# Reading the interface between a nanobody and a DUF771 protein

The starting design is a nanobody of 126 residues that sits with all three of its binding loops, the CDRs, against a patch of helices and loops on a DUF771 domain-containing protein.

Target sequence: MSVLLEILKSATPAERQEAAKMLKPYLTVEEKPQKPLRFLSTKEFKARLPRQKNEAWIRDVLLEREPILKQWVYGLHGGKGVKVRFDPAAVDWVLEHRHEIDWRG

Starting nanobody: DVQLVESGGGLVQAGGSLRVSCAASGRSARYIPIGWFRQAPGKEREFVAAIRSGRGITYYADSVKGRFTISRDSAKNTVYLQMNSLKPEDTAVYYCAADVGGGPGEKTSESDYNYWGQGTQVTVSS

Backbone model:
């Protein structure tokens, strides 16, 4: 619990509004996650698949055959220097549906 | 393909509560990001609330924050919109929509969603 939060708890509604205005430029930095999320690189995601597939196949074939996975893939079209990162939930989904995935190619 | 069926609409007095449901079917339905939209007579369809898969991250239109709660029962492949403190201006047809194949992030536009239900009418009398 930060000192800022304690100040806001004791403030009047008007003071809270004013504090929010003053802090707004700084608060857009962080969406408050419940816990730190450890994302996987494409190499790490590849290592957890039930079939041996290279990284290009994962990005270019798997995600098109199973577009539901894209909700868990960050930076997919982010350009030069943007790393692709996978929410571990993507691994869970693949393992659950491994017998339904078309692994050819 | 995903199929979505809304239910639970009806007539309720102002200040009352109502829960609408979105039953999703199809492969992996419990993982699909779902949004609720509504369309009042003579108005454009507007975003209400959405729930992302995996961690249950939710977000709301300003007009419903604090009054509406979106939730998911993954065992039933059903997303709920609990609507409390209802007002006559909440009267609308409520639609659920699915975002299959979109990336992560907040999705508040109709064009972000590629599957739609048929809608359920909610009427709030004064």

Numbering runs sequentially along each chain, with no antibody scheme. Every structure and binding change here is a computed prediction, not an observation.

In CDR1, Ser28 and Tyr31 lie against the target's Trp93, Arg27 forms salt bridges with target Glu66 and Glu100, and Arg30 pairs with target Glu96. CDR2 offers Arg55 to target Asp87, while CDR3 runs past target Gln71. Each round mutates the working design, meaning the best so far.

## Around the target's Gln71 and Asp87

Is Pro104→Trp, in CDR3, predicted to strengthen or weaken binding? To weaken it greatly. The proline rests against target Gln71, Val73 and Tyr74, whereas the tryptophan variant cannot be placed reliably on the target. A compact ring that also stiffens the loop probably suits this spot better than a bulky indole.

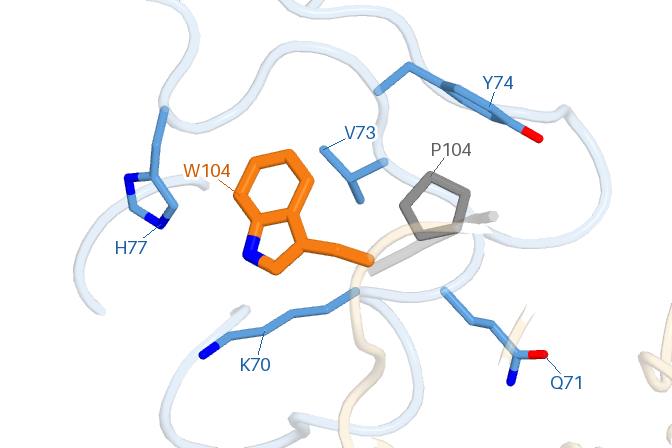
Pro104→Trp is laid onto the earlier pose near target Gln71, Val73 and Tyr74, with the old side chain gray, the new one orange and target residues blue. The close-ups each come from a single predicted structure, whose polar contacts are dashed; only those that persist from model to model count as bonds in the text.

With Pro33→Ser in CDR1 and Arg55→Ile in CDR2, is binding tightened or loosened? Much loosened, by the look of the prediction. Pro33 ordinarily leans on target Gln71 and Arg55 pairs with target Asp87, but no dependable complex emerges after the swap. Serine gives up rigidity and isoleucine gives up charge, and either loss could be responsible.

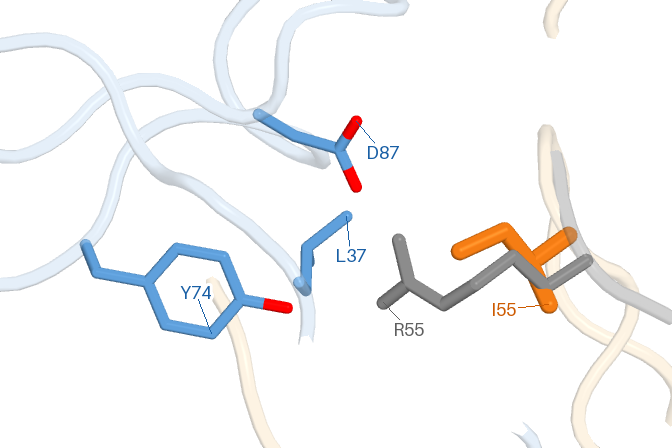
Arg55→Ile is laid onto the earlier pose beside target Leu37, Tyr74 and Asp87.

## CDR1 and the patch at the target's Trp93

Which direction does predicted binding move with Ser28→Tyr and Ile32→Ala? Upward, and both mutations enter the working design. Ser28 hydrogen-bonds to target Trp93 and His97. Tyr28 bonds instead to target Glu66 and spreads its ring over Pro67, Ile68 and Trp93, a plausible match for a greasy patch with an acidic edge. Binder position 32 only grazes target Ile68, before and after.

The nanobody also shifts. Its Tyr31 meets target Ile68, its Arg52 bonds to the backbone of Gln71, and its Arg55 reaches Leu37, while Arg27 stops packing against target Trp93 and Tyr31 against Glu96. The credit belongs to the two mutations jointly.

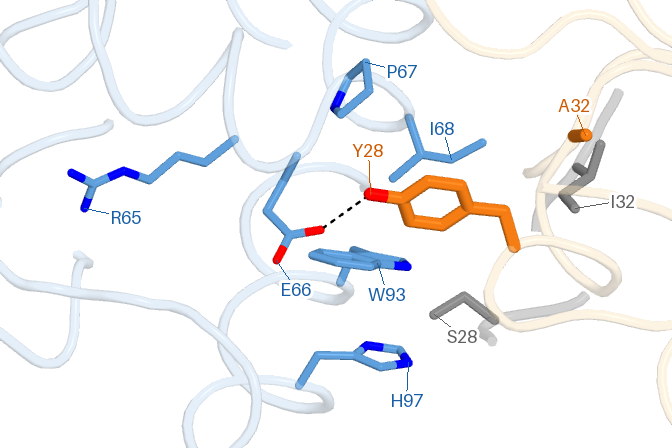
Ser28→Tyr and Ile32→Ala appear with target Glu66, Pro67, Ile68, Trp93 and His97.

Does Tyr31→Val enhance binding? Yes, predicted binding improves, and the valine is carried forward. It keeps the tyrosine's contacts with target Ile68, Trp72 and Trp93, along with the backbone hydrogen bond to Gln71, but gives up touching His97 and bonding to Glu96. We can infer that the nonpolar contacts matter most here, and that a compact side chain makes them more comfortably.

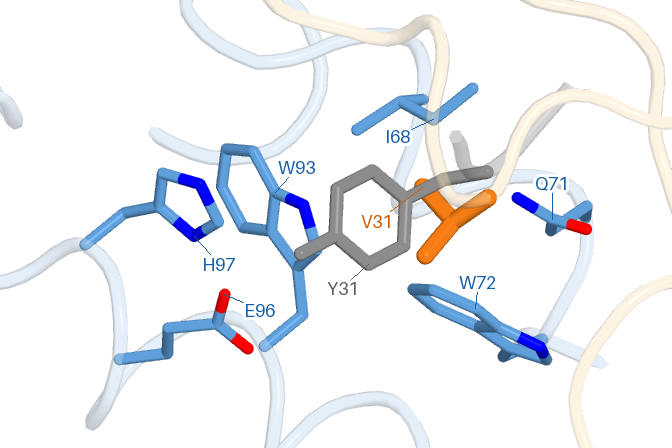
Tyr31→Val appears among target Ile68, Gln71, Trp72, Trp93, Glu96 and His97.

## Backbone bonds to the target's Gln71

Does Gly102→Tyr, in CDR3, make the nanobody less effective at binding? Yes, far less effective in the prediction. The glycine shares a backbone-to-backbone hydrogen bond with target Gln71, and with tyrosine there the nanobody finds no convincing position. Such a bond brings the chains close together, perhaps too close for a large side chain.

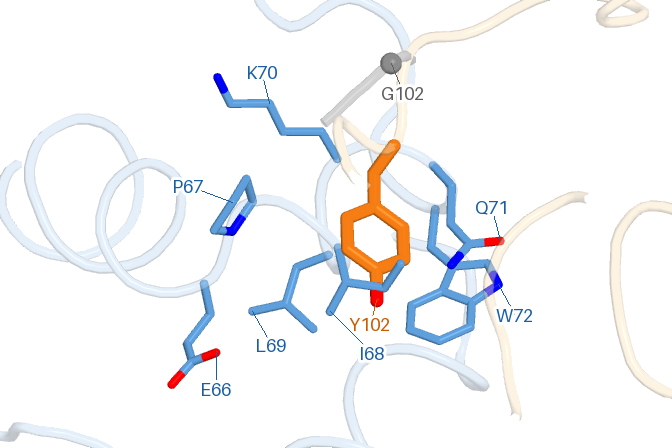
Gly102→Tyr is laid onto the earlier pose along target Glu66 through Trp72.

How would you rate Gly102→Phe: does it help, hurt or do neither? It hurts predicted binding badly. Again, a complex with the bond to target Gln71 gives way to an uncertain placement. Phenylalanine lacks tyrosine's hydroxyl, so the likelier trouble in both rounds is the ring's bulk or the loss of glycine's backbone freedom.

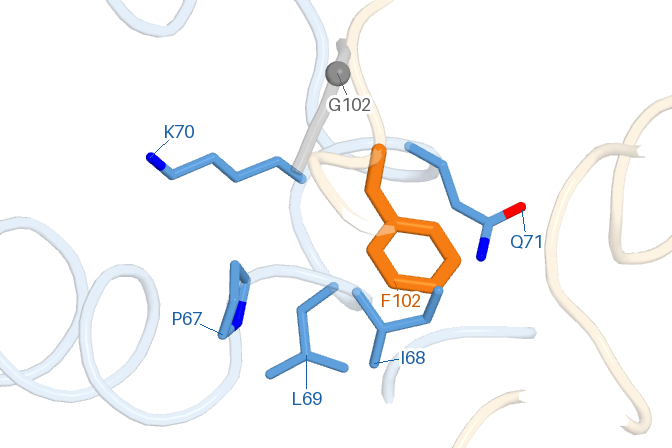
Gly102→Phe is laid onto the earlier pose along target Pro67 through Gln71.

Should we expect Val31→Leu, in CDR1, to strengthen or weaken binding? It is predicted to weaken it sharply. Valine nestles against target Ile68, Trp72 and Trp93 while its backbone bonds to Gln71, but the leucine variant has no trustworthy fit. Size alone cannot explain this, since the larger tyrosine is accommodated. Shape may matter, as leucine branches one carbon farther out than valine and is not flat like a ring.

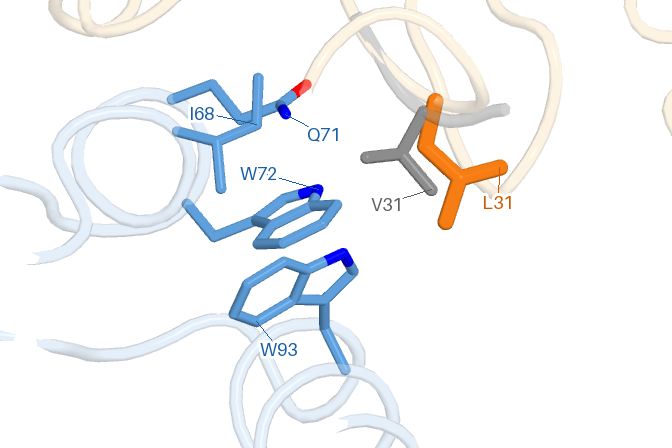
Val31→Leu is laid onto the earlier pose near target Ile68, Gln71, Trp72 and Trp93.

## CDR1 and the acidic rim

With Arg30→Phe, does binding tighten or loosen? It loosens a great deal, as modelled. The arginine's salt bridge with target Glu96 disappears, the phenylalanine finds no lasting partner, and the nanobody shifts. This position seems to need a charge to answer the glutamate, which an aromatic ring cannot supply.

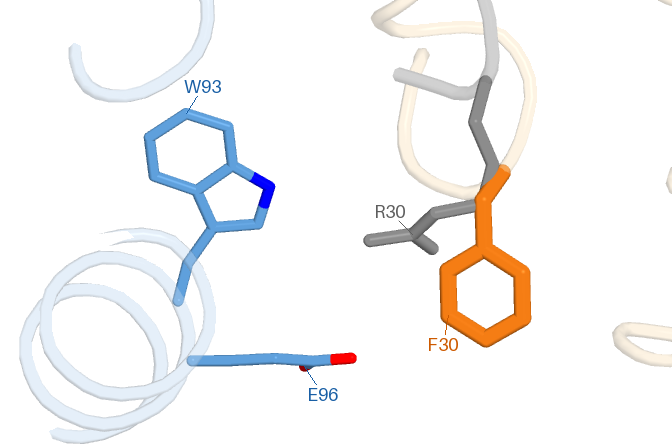
Arg30→Phe appears with target Trp93 and Glu96.

Which way does binding move with Tyr28→Arg? Steeply downward, the prediction says. Tyrosine bonds to target Glu66 while covering Ile68 and Trp93, and with arginine the arrangement of the complex becomes doubtful. Arginine could in principle pair with the glutamate, but a flexible, charged chain is presumably a poor cover for the nonpolar surface beside it.

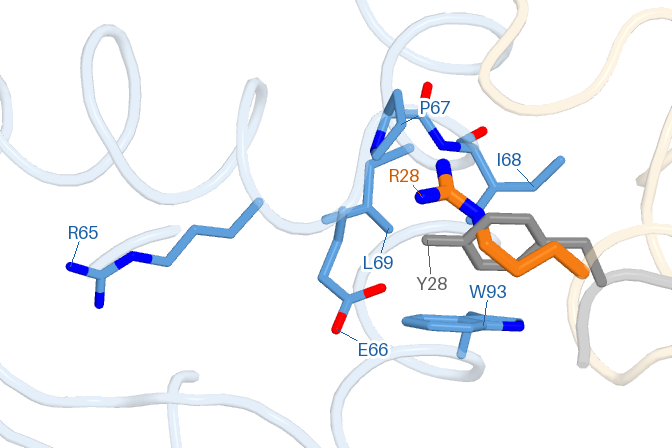
Tyr28→Arg is laid onto the earlier pose near target Arg65, Glu66, Ile68 and Trp93.

## The loops flanking the central patch

Does Gly54→Pro, in CDR2, enhance binding? Yes, computed binding improves, and the proline joins the working design. The glycine has no consistent contact, whereas the proline rests on target Ala89, and the binder's neighbouring Ser53 gains a backbone hydrogen bond to target Trp72. Proline adds a little nonpolar surface and may also hold the loop in a useful shape.

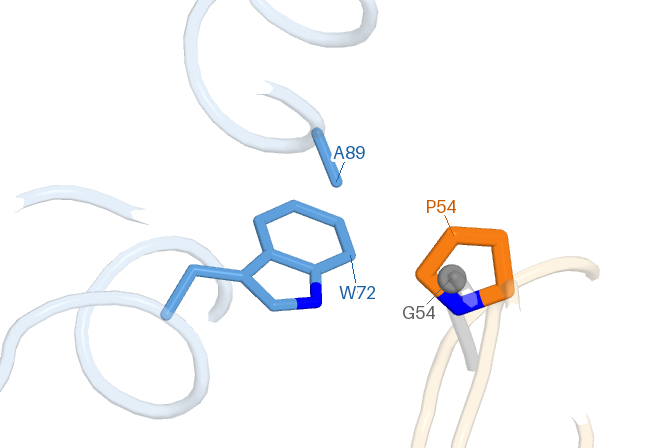
Gly54→Pro appears with target Trp72 and Ala89.

Does Gly101→Val, in CDR3, render the binder less effective? Yes, it is predicted to bind much less well. Glycine skims target Pro67, Ile68 and Lys70, and valine merely brushes Pro67 and Lys70. Over in CDR1, Tyr28 loses its bond to target Glu66 as Arg27 settles against Trp93. The added bulk apparently gains nothing locally and disturbs the fit elsewhere.

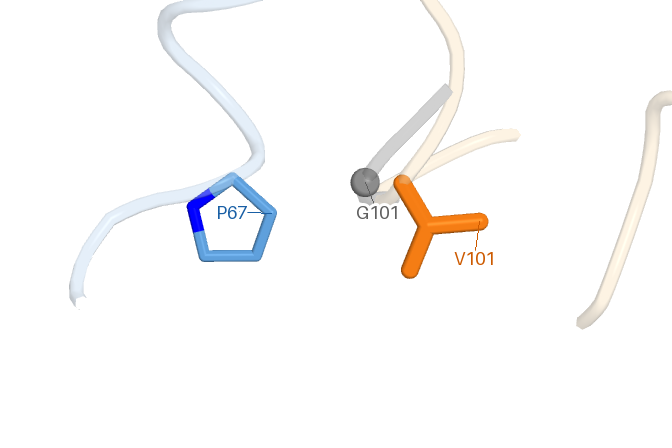
Gly101→Val appears beside target Pro67, with the old binder laid onto the new pose.

Is Pro33→His, in CDR1, helpful, harmful or neutral? Very harmful to predicted binding. Proline lies against target Gln71, and the histidine variant yields no reliable complex. Both variants lacking this proline fare poorly, which suggests that its ring supports the loop's shape, though only this round isolates the position.

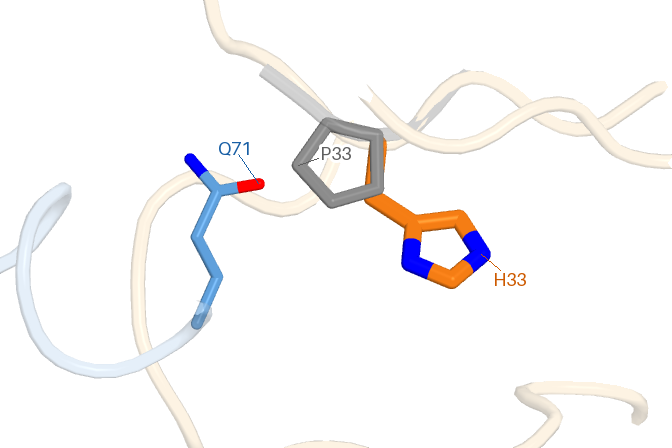
Pro33→His is laid onto the earlier pose beside target Gln71.

Are Gly101→Phe and Gly103→Ala, together in CDR3, predicted to strengthen or weaken binding? To weaken it severely. Phe101 turns a glancing contact with target Pro67 into real packing, and position 103 still just grazes target Lys70 and Gln71. Yet binder Tyr28 again loses its bond to Glu66, and Arg27 again meets Trp93. The echo of the valine round points toward position 101, although the alanine may contribute.

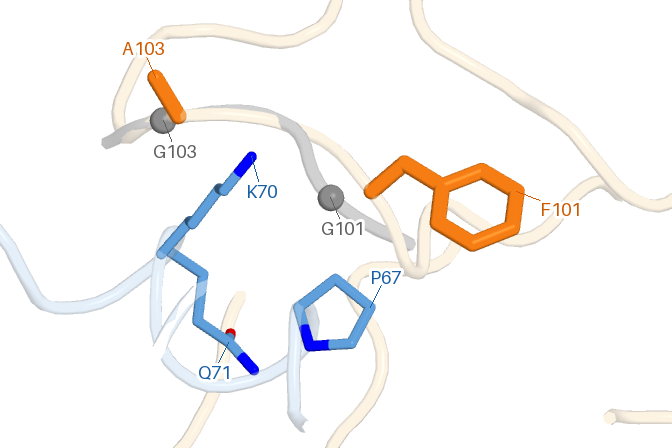
Gly101→Phe and Gly103→Ala appear with target Pro67, Lys70 and Gln71.

With Ser53→Ile, in CDR2, is binding tightened or loosened? Loosened, going by the prediction. The backbone hydrogen bond to target Trp72 survives, and binder Pro54 even gains contact with that tryptophan. The contacts do not explain why the small polar residue does better.

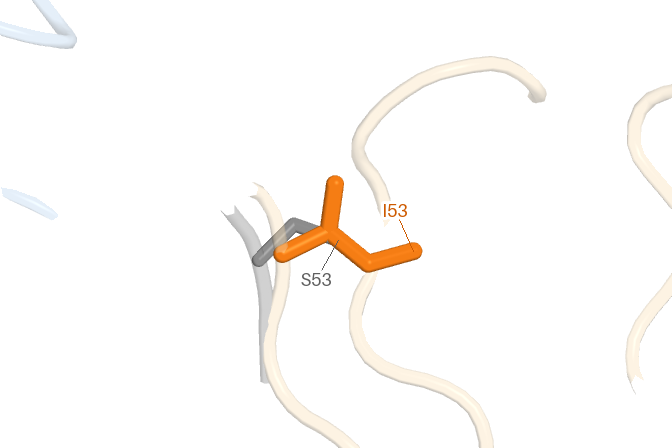
Ser53→Ile is shown with no target residue close enough to be drawn.

Where does binding go when CDR3 takes both Gly101→Val and Pro104→Asn? Far downward, as computed. Asn104 keeps the proline's contacts with target Gln71 and Tyr74, and trades packing against Val73 for a hydrogen bond to its backbone. Val101 only brushes target Pro67.

Elsewhere, binder Arg27 and Pro54 gain contact with target Trp93 and Trp72 respectively, but Tyr28 loses its bond to Glu66 and Gly102 its backbone bond to Gln71. Since the valine is very damaging alone, we cannot assign the asparagine a share of the blame.

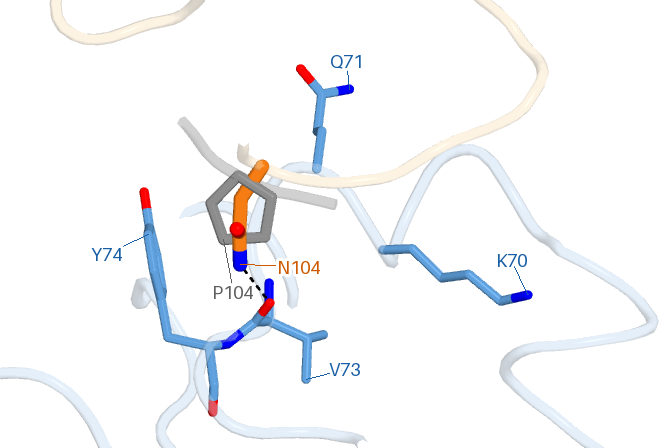
Pro104→Asn appears with target Lys70, Gln71, Val73 and Tyr74.

Does Val100→Ile, in CDR3, enhance binding? No, predicted binding is about the same, and the working design keeps its valine. Valine sits against target Pro67, while isoleucine lightly touches both Pro67 and Ile68. The extra carbon seems to redistribute the nonpolar contact without improving it.

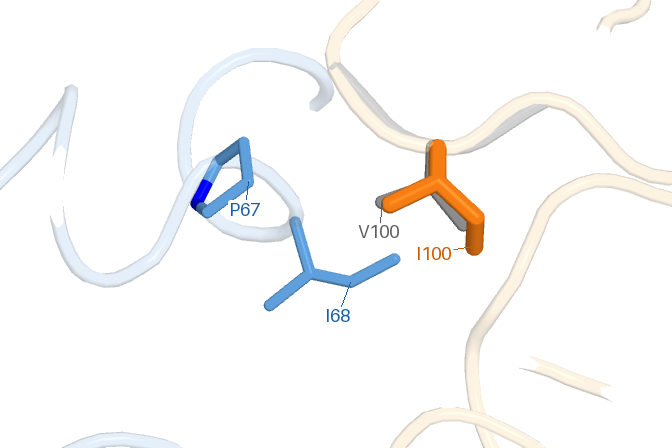
Val100→Ile appears with target Pro67 and Ile68.

## The interface as a whole

The best design overall carries Ser28→Tyr, Tyr31→Val, Ile32→Ala and Gly54→Pro. It is predicted to bind far better than the starting nanobody, and its interface is modelled with confidence.

Its sequence: DVQLVESGGGLVQAGGSLRVSCAASGRYARVAPIGWFRQAPGKEREFVAAIRSPRGITYYADSVKGRFTISRDSAKNTVYLQMNSLKPEDTAVYYCAADVGGGPGEKTSESDYNYWGQGTQVTVSS

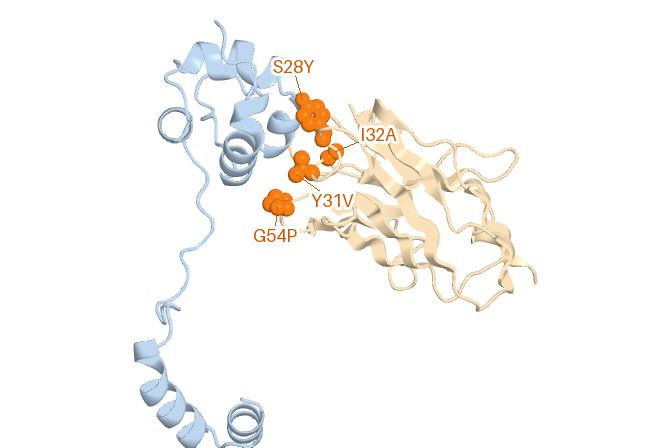
The whole final complex shows the target in pale blue, the binder in pale orange and the side chains that differ from the start as orange spheres.

So what does this target want from a binder? The predictions favor covering its Ile68, Trp72 and Trp93 with a compact valine at binder position 31 and a tyrosine at 28 (introduced together with Ala32) that also reaches target Glu66. Around that patch, the favored design keeps Arg27 facing target Glu66 and Glu100, Arg30 facing Glu96, and Arg55 facing Asp87, though only Arg30 is tested alone.

The predictions also favor a close fit around target Gln71, with hydrogen bonds from binder Arg52 and the backbones of Val31 and Gly102, and packing from prolines at 33 and 104. At the edges, they favor proline at 54 against target Ala89, serine at 53 with its backbone bonded to Trp72, and either valine or isoleucine at 100 near Pro67.

They weigh against putting bulky side chains in place of the binder's Gly101 or Gly102, replacing Pro33 or Pro104, and using arginine at 28, phenylalanine at 30, leucine at 31 or isoleucine at 53.